# Design review: a minibinder for the copper chaperone PCu(A)C

The target is the copper chaperone PCu(A)C from Leptospira ryugenii, possibly a single domain of it. The site is a face of β-strands and adjoining loops, where methionines and other nonpolar side chains lie among histidines and serines.

Target sequence: MLFQVILSFSCTKIQLNPENQTNAFQVRSVPEGVTLSVAYGTWAPKVKAEAKLVGIHIQDFQLVEWHESQIDERAVMRMKKVNLPLSIPPGSVFTFSPSGTHLMLLGRKRNIQKGDRLPLSFVFETGESESYEAIVE

Starting binder, 71 residues: MTKEEILKELIELIYYHIEGIVYEPEQLEYHKKKLREAVEEFEEKYNVKLYMTIRKDEDGDPVIHFELEER

This is the structural model for those sequences.
């Protein structure tokens, strides 16, 4: 509607996601003193058979939690922690995003700055793991 | 924009601070301030009044009800 009134080019909505590469992750930058952050990205597990995810770890945070958000048709939003272990079928793809599933990063141990690269790992009950870099943005 | 699209944008602005209110009590005032600022910016952008009620369910997880009133 505003586009048709007088605006030649309305303000561009925040371009949150140029297409992200699979197994590429971002971490929210936060001010000094704030110890809670969030990780986003798309995880395509490399498991060749169904596996159980038992842990998620990222450098410089004490704890990583898998959270899900849903909003229903009555405008009620629910936010839940998903407990591990979690069964991961081969061929799974998980998108961590602000309005859906996201990884909460709790207890930041030191300051992080935009551009920092933080090792992120997903650990399975077999002891095998998948390691990636998350970039602070 | 549809109401659903507007609410999705709102969620992207506020969800982190809602988590902060629940999980980072040492920074409660920071998260409350940022939540208020995001809500005010959203209300001005879309010329609406937002009513928001935050509660916890029986497991302690946040439940948020939104209501938009056109100005």
């Amino acid at each position: 509607m505003l586009f048709q009134v007088i605006l030649s080019f309305s303000c561009t909505k925040i371009q949150l996601n140029p297409e992200n590469q699979t197994n590429a992750f971002q971490v929210r930058s936060v001010p000094e003193g704030v110890t809670l952050s969030v990780a986003y990205g798309t995880w395509a597990p490399k498991v060749k058979a169904e596996a159980k995810l038992v842990g998620i770890h990222i450098q410089d945070f004490q704890l990583v939690e898998w959270h899900e958000s849903q909003i229903d048709e009555r405008a009620v939003m629910r936010m839940k922690k998903v407990n591990l272990p979690l069964s991961i079928p081969p061929g799974s793809v998980f998108t961590f995003s602000p309005s859906g599933t996201h990884l909460m990063l709790l207890g930041r141990k030191r300051n992080i700055q935009k551009g920092d690269r933080l090792p992120l790992s997903f650990v399975f009950e077999t002891g095998e793991s998948e390691s990636y870099e998350a970039i602070v943005e | 924009m549809t109401k659903e699209e507007i609410l999705k944008e709102l969620i992207e602005l506020i969800y982190y601070h809602i988590e902060g209110i629940v999980y980072e009590p040492e920074q409660l005032e920071y998260h409350k301030k940022k939540l208020r600022e995001a809500v005010e910016e959203f209300e001005e952008k879309y010329n609406v009044k937002l009513y928001m009620t935050i509660r916890k369910d029986e497991d302690g997880d946040p439940v948020i009800h939104f209501e938009l009133e056109e100005r």

The binder meets this face with its first helix, the following loop, the start of its second helix and its second strand. All structures and outcomes here are predicted by computation, and none is measured. Each candidate applies script-chosen swaps to the parent, the best binder so far.

## The first helix and the pairing strand

Candidate 1 combines E9D, E19G and K45E. Only E19, on the first helix, has steady contacts: it hydrogen-bonds to target H67 and H102 and rests against M79 and M104. The candidate ranks worse. Glycine merely grazes target L36 and M79, and the binder shifts. Losing a carboxylate that links two histidines is the likeliest cause.

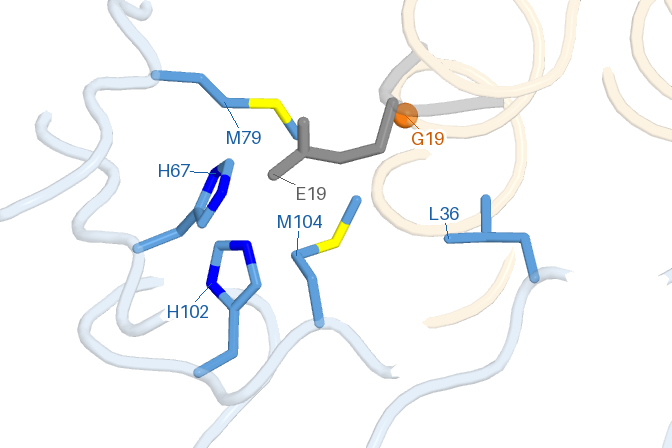
E19G near target H67, H102 and M104, with the old side chain gray, the new one orange and target residues blue. Dashes in these pictures mark polar contacts in a single prediction; the description keeps to bonds found in a majority of the models.

Candidate 2 makes D61F, I64V and F66Y on the second strand. D61 touches target K80, while I64 and F66 pair backbone to backbone with target M77 and A75 and cover nearby nonpolar side chains. The prediction comes out about level. F61 adds target K81 and Y66 adds V76, but V64 loses its packing against target M77 and M79. The backbone pairing survives, which may explain the tolerance.

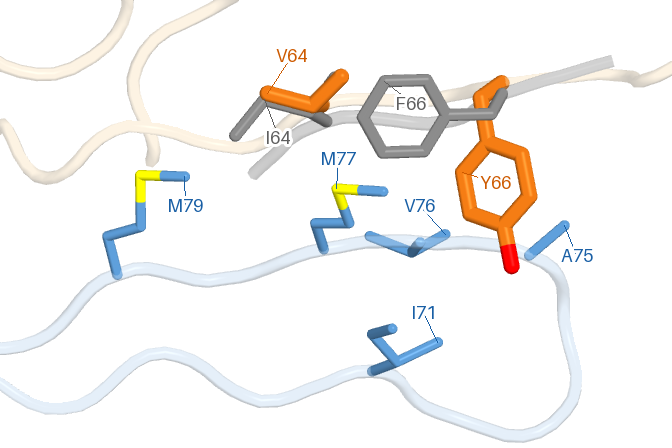
F66Y and I64V beside target I71, A75, V76, M77 and M79.

Candidate 3 pairs I11E with F66I. On the first helix, I11 lies against target I71, M77 and S99, while F66 covers target I71, A75 and M77. This one comes out ahead and becomes the parent. E11 keeps those neighbours and adds hydrogen bonds to target S69 and the G100 backbone, whereas I66 retains only A75. Glutamate plausibly suits this partly polar spot, though neither swap is tested alone.

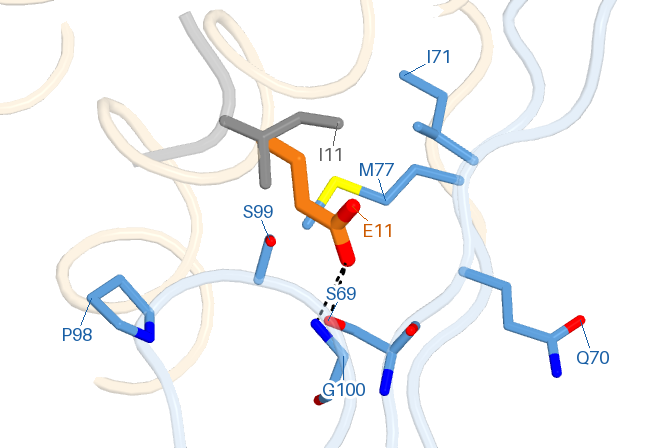
I11E among target S69, I71, M77, S99 and G100.

## The loop and its flanking helices

Candidate 4 carries E11D, E24Q and Y30N. E11 bonds to target S69 and G100, loop residue E24 bonds to target T35 and the T35 and L36 backbone, and Y30 on the second helix touches target P31 and V34. It falls behind in the prediction. In a shifted pose, D11 keeps its bonds and adds target H102 but packs less, Q24 loses the backbone bonds, and N30 disengages. Any of these losses could matter.

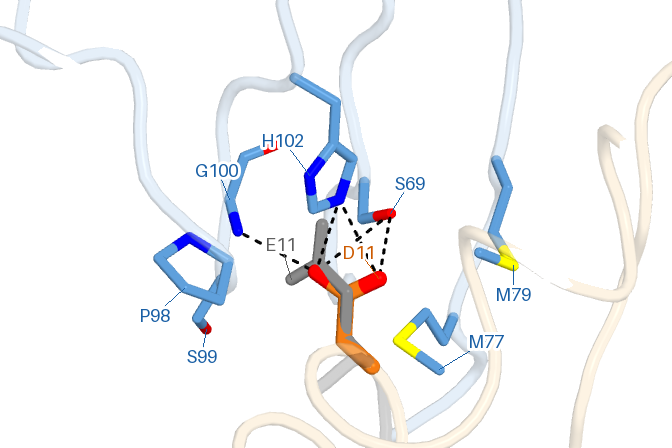
E11D near target S69, M77, G100 and H102, with the old binder laid onto the new pose.

Candidate 5 makes Y30D, P62L and I64V. Y30 rests on target P31 and V34, and the two strand residues pair with target M79 and M77. The result ranks worse. The pairing holds, but D30 has no steady partner and V64 no longer reaches target M79. Reduced nonpolar cover probably outweighs a new salt bridge from binder D57 to target R78.

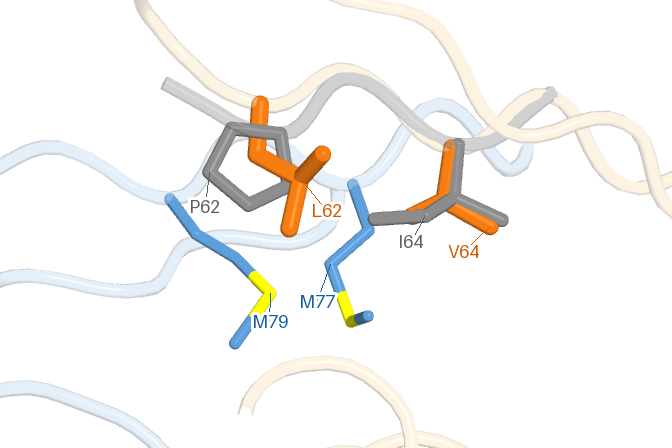
I64V and P62L beside target M77 and M79, with the old binder laid onto the new pose.

Candidate 6 brings I14Y, Y23S and E24K. I14 touches target M77, Y23 ends the first helix against target H67 and L106, and E24 holds target T35 and L36. It comes out far behind. Y14 only brushes M77, S23 loses contact, and K24 keeps just the packing on L36. Lysine cannot accept the hydrogen bonds that glutamate does, which likely compounds the loss of the Y23 ring.

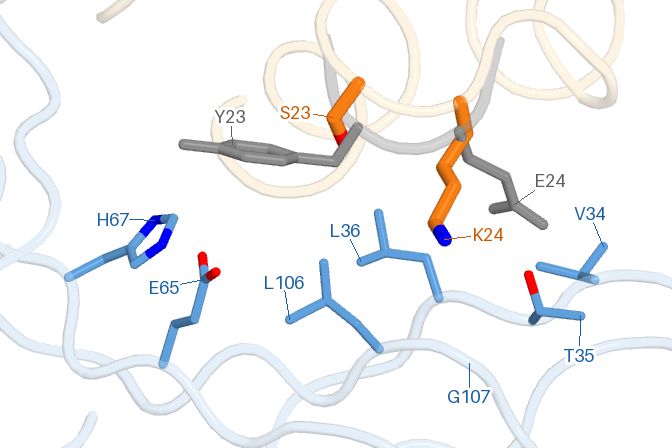
E24K and Y23S near target T35, L36, H67 and L106.

Candidate 7 changes the same pair through Y23K and E24D, and adds I18V where isoleucine touches target M77 and M79. The ranking is about unchanged, so the parent stays. K23 still lies on target H67 and L106 and forms a salt bridge with target E65. D24 keeps a bond to T35 without the backbone bonds, and V18 retains M79. A long side chain at 23 and an acid at 24 seem adequate together.

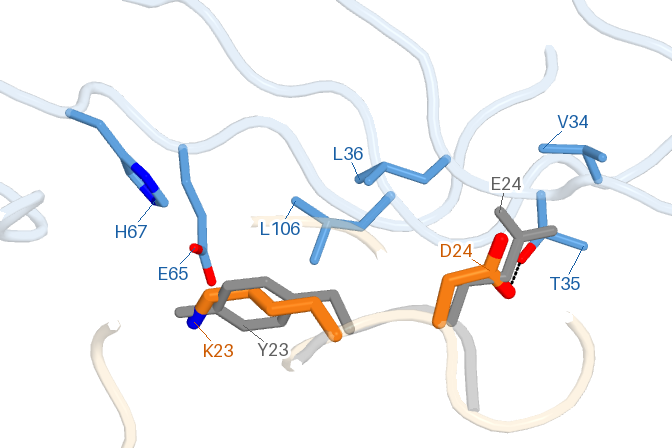
E24D and Y23K near target T35, L36, E65 and H67, with the old binder laid onto the new pose.

## The middle of the first helix

Candidate 8 combines I14V, Y15F and V63F. I14 touches target M77 and V63 touches target R78. Y15 sits among target V38, Y40, P98 and H102, hydrogen-bonding to Y40. The candidate ranks better, and all three swaps pass into the parent. F15 keeps the same neighbours without the bond, V14 loses contact, and F63 spans target R78 and K80. The strand pairing also slides, placing binder I64 opposite target M79 and I66 opposite M77. The hydroxyl at 15 looks dispensable, but the gain cannot be assigned to one swap.

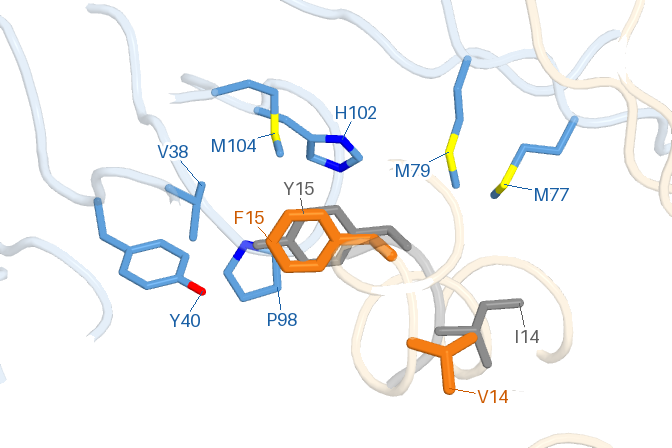
Y15F and I14V with target V38, Y40, M77, P98 and H102.

Candidate 9 makes Y16F and I18V. Y16 lies against target R28, L36 and S37 and hydrogen-bonds to the L36 backbone, while I18 touches target M79. The prediction puts it behind. The binder shifts, F16 adds target V30, V38 and M104, and V18 adds M77. Broader packing apparently does not replace the hydroxyl's bond, which may help position the helix.

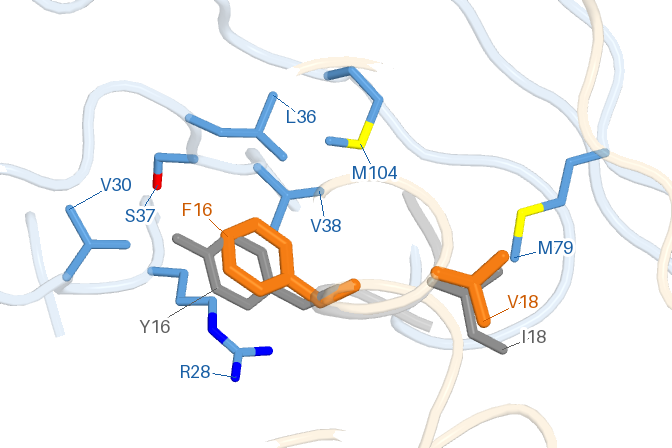
Y16F and I18V near target R28, L36, V38, M79 and M104.

Candidate 10 carries F15M, Y16F and D61F. F15 occupies the patch around target Y40 and P98, Y16 bonds to target L36, and D61 grazes target N83. It ranks worse. The pose moves, M15 leaves its patch for target M77, and F16 lacks the backbone bond. F61 gains target M79, K80 and K81, seemingly too little to compensate.

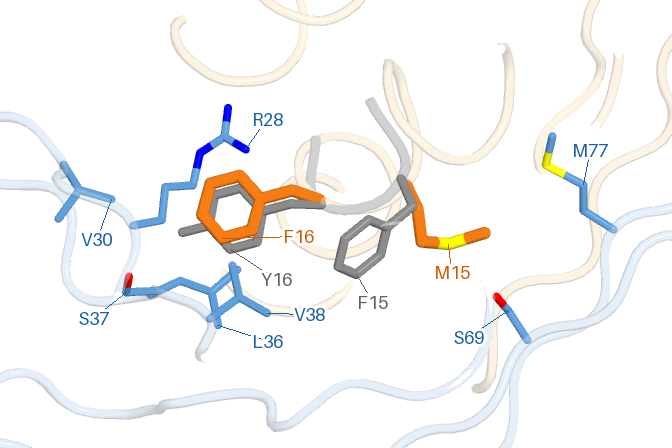
Y16F and F15M near target R28, L36, V38 and M77, with the old binder laid onto the new pose.

Candidate 11 joins Y16F to Q27N. Alongside the Y16 bond to target L36, loop residue Q27 bonds to the target G33 backbone and touches V34. This pair comes out behind. N27 reproduces the glutamine's contacts, so suspicion falls mainly on F16, which again trades a hydrogen bond for wider packing.

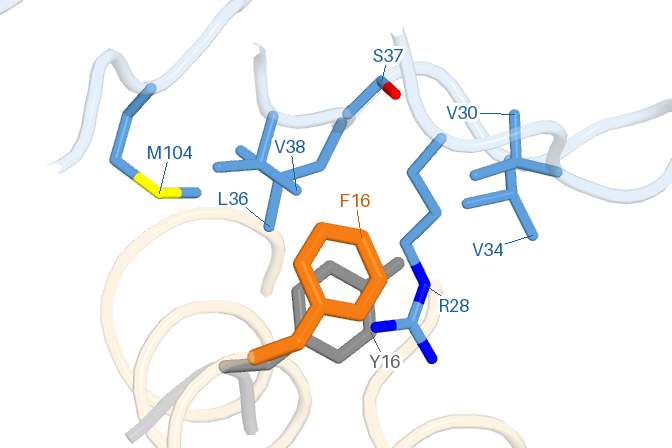
Y16F among target R28, V30, L36, S37, V38 and M104.

Candidate 12 makes E4Y, E12Y and Y16E along the first helix. E4 touches target I71, E12 touches target P98 and S99, and Y16 lies on target R28, L36 and S37. It ranks far worse. Y4 keeps I71 and Y12 keeps only P98. E16 forms a salt bridge with R28 but abandons L36 and S37, and binder E11 loses its bond to target H102. A charge pair appears a poor substitute for the ring and hydroxyl, though the other swaps may contribute.

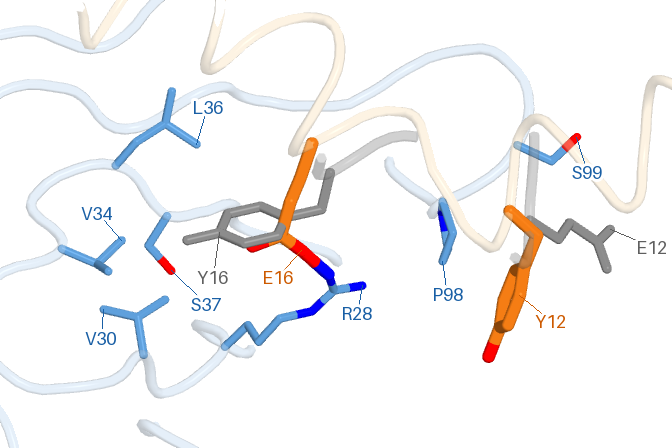
Y16E and E12Y near target R28, L36, S37, P98 and S99.

Candidate 13 makes only F15M and Y16F, changing the rings that meet target Y40 and L36 respectively. It trails the parent in the prediction. M15 turns to target S69 and M77, and F16 packs without the L36 bond. These two swaps thus suffice for a setback, without the D61F of candidate 10.

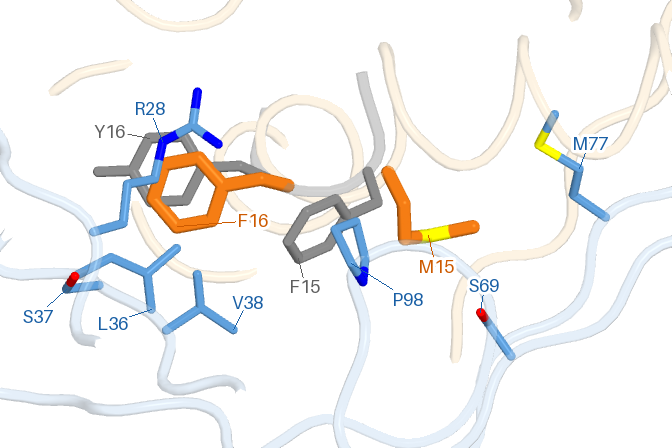
Y16F and F15M with target L36, V38, S69, M77 and P98.

Candidate 14 combines F15Y, Y16F and F63V. F15 rests against target Y40, Y16 bonds to target L36, and F63 covers target R78 and K80. The ranking is worse. In a shifted pose, Y15 regains its bond to Y40, F16 loses the one to L36, and V63 reaches only R78. A hydroxyl at 15 does not seem to stand in for one at 16, although the strand swap clouds the comparison.

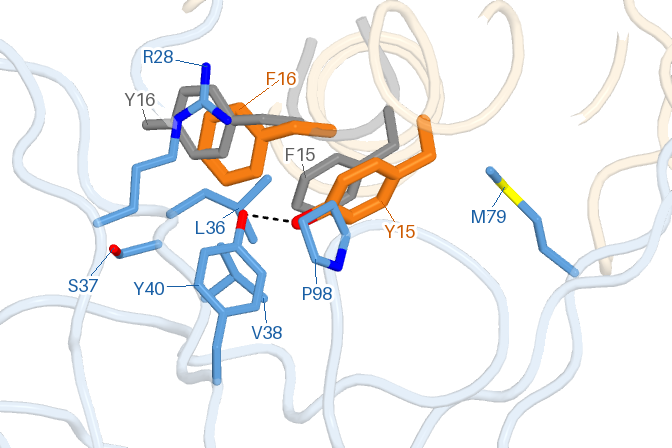
Y16F and F15Y near target R28, L36, V38, Y40 and P98.

## The central rings and outlying contacts

Candidate 15 pairs Y16Q with Y30I. In the parent, Y16 meets target R28, L36 and S37, and Y30 touches target V34. It comes out far behind. The binder cannot be placed with confidence, so there are no contacts to explain the result. Removing both rings may leave this side of the interface unsupported.

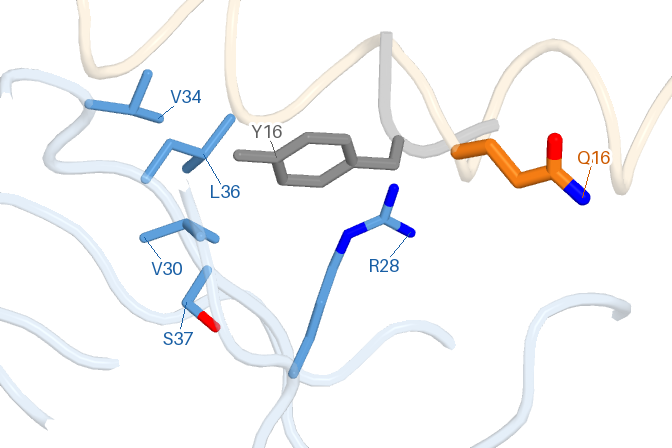
Y16Q near target R28, V34, L36 and S37, with the variant laid onto the parent's pose.

Candidate 16 makes F15N and H65M. F15 contacts target V38, Y40, P98 and H102, and strand residue H65 lies on target V76. The candidate ranks worse. N15 bonds to target S69 and the P98 backbone and touches M79, while M65 only skims target A75. The new polar bonds probably fail to repay the lost ring packing.

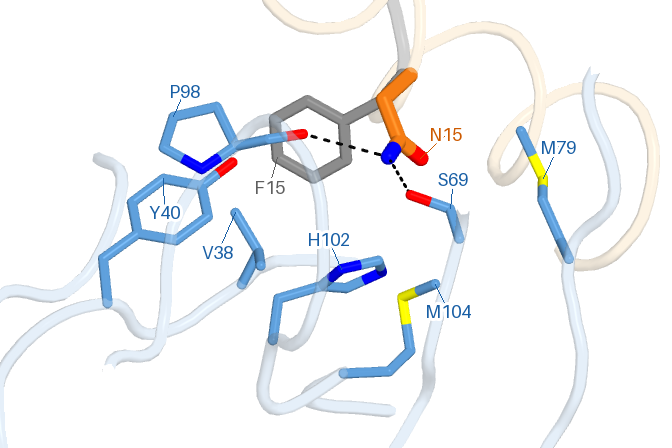
F15N among target V38, Y40, S69, M79, P98 and H102.

Candidate 17 carries L7F, Q27E and F63L. L7 on the first helix touches target I71 and A75, Q27 bonds to target G33, and F63 lies along target R78 and K80. The prediction places it behind. F7 keeps the same partners, E27 bonds to target T35 instead of G33, and L63 exchanges K80 for V76. These contacts point to no clear cause.

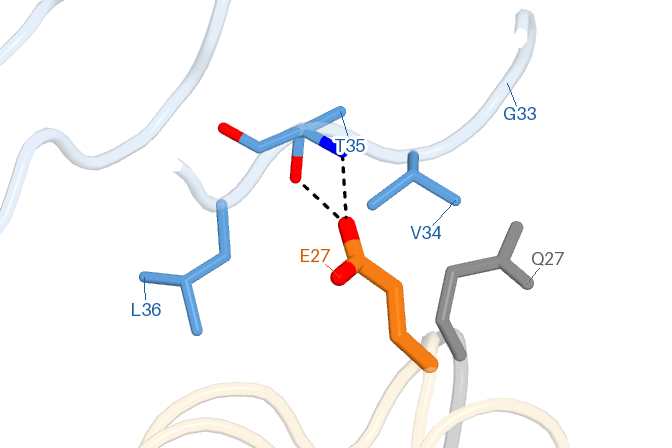
Q27E beside target G33, V34, T35 and L36.

Candidate 18 moves a hydroxyl between neighbours with F15Y and Y16F. F15 sits against target V38 and Y40, and Y16 bonds to the target L36 backbone. It ranks worse. Y15 bonds to Y40 but loses V38, and F16 packs widely without its bond. Because F63 stays, this suggests more directly than candidate 14 that the hydroxyl serves better at 16.

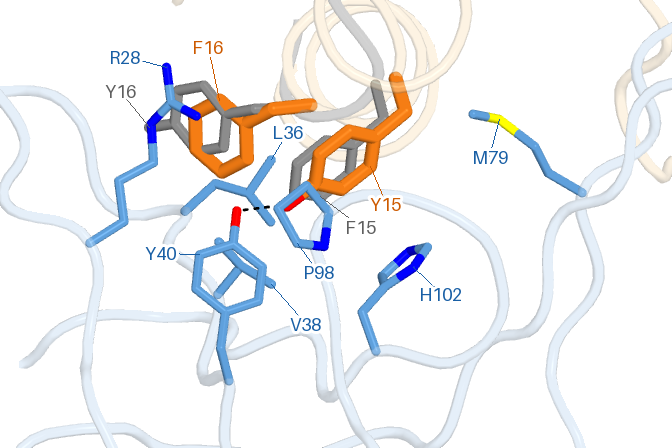
Y16F and F15Y with target L36, V38, Y40, P98 and H102.

## The whole interface

The best design is candidate 8, which differs from the start by I11E, I14V, Y15F, V63F and F66I. It ranks better than the starting binder, and its interface is predicted with confidence.

Final sequence: MTKEEILKELEELVFYHIEGIVYEPEQLEYHKKKLREAVEEFEEKYNVKLYMTIRKDEDGDPFIHIELEER

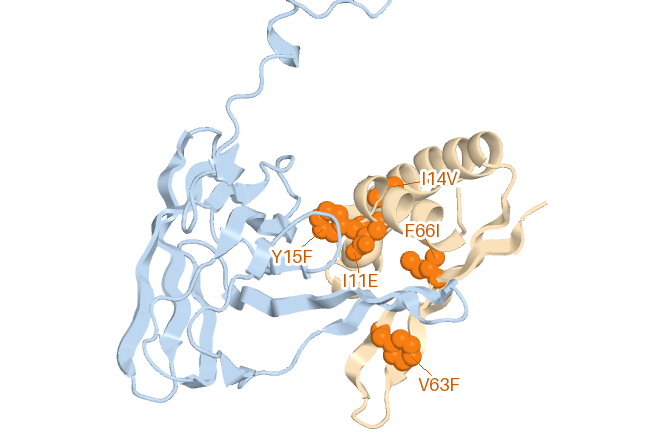
The final complex, with the target pale blue, the binder pale orange and side chains that differ from the start as orange spheres.

The predictions favor a first helix that mixes acids with aromatic rings, though grouped swaps make each preference an inference. Glutamate at binder position 11 reaches target S69, S99, G100 and H102, and glutamate at 19 links target H67 and H102. Position 15 suits a ring, phenylalanine in the best design, against target V38, Y40 and P98. The most consistent signal is for tyrosine at 16, bonded to the target L36 backbone: every candidate that replaces it ranks worse, even with phenylalanine.

Around that core, the predictions favor a long side chain at 23 over target H67 and L106, an acid at 24 facing target T35, and tyrosine at 30 against target V34. The second strand accepts several side-chain changes while its backbone pairs with target M77 and M79, and the best design lays F63 over target R78 and K80. The swaps to avoid are those that remove the rings at 15 or 30, the hydroxyl at 16, or the acids at 19 or 24, even when the model offers new contacts in exchange.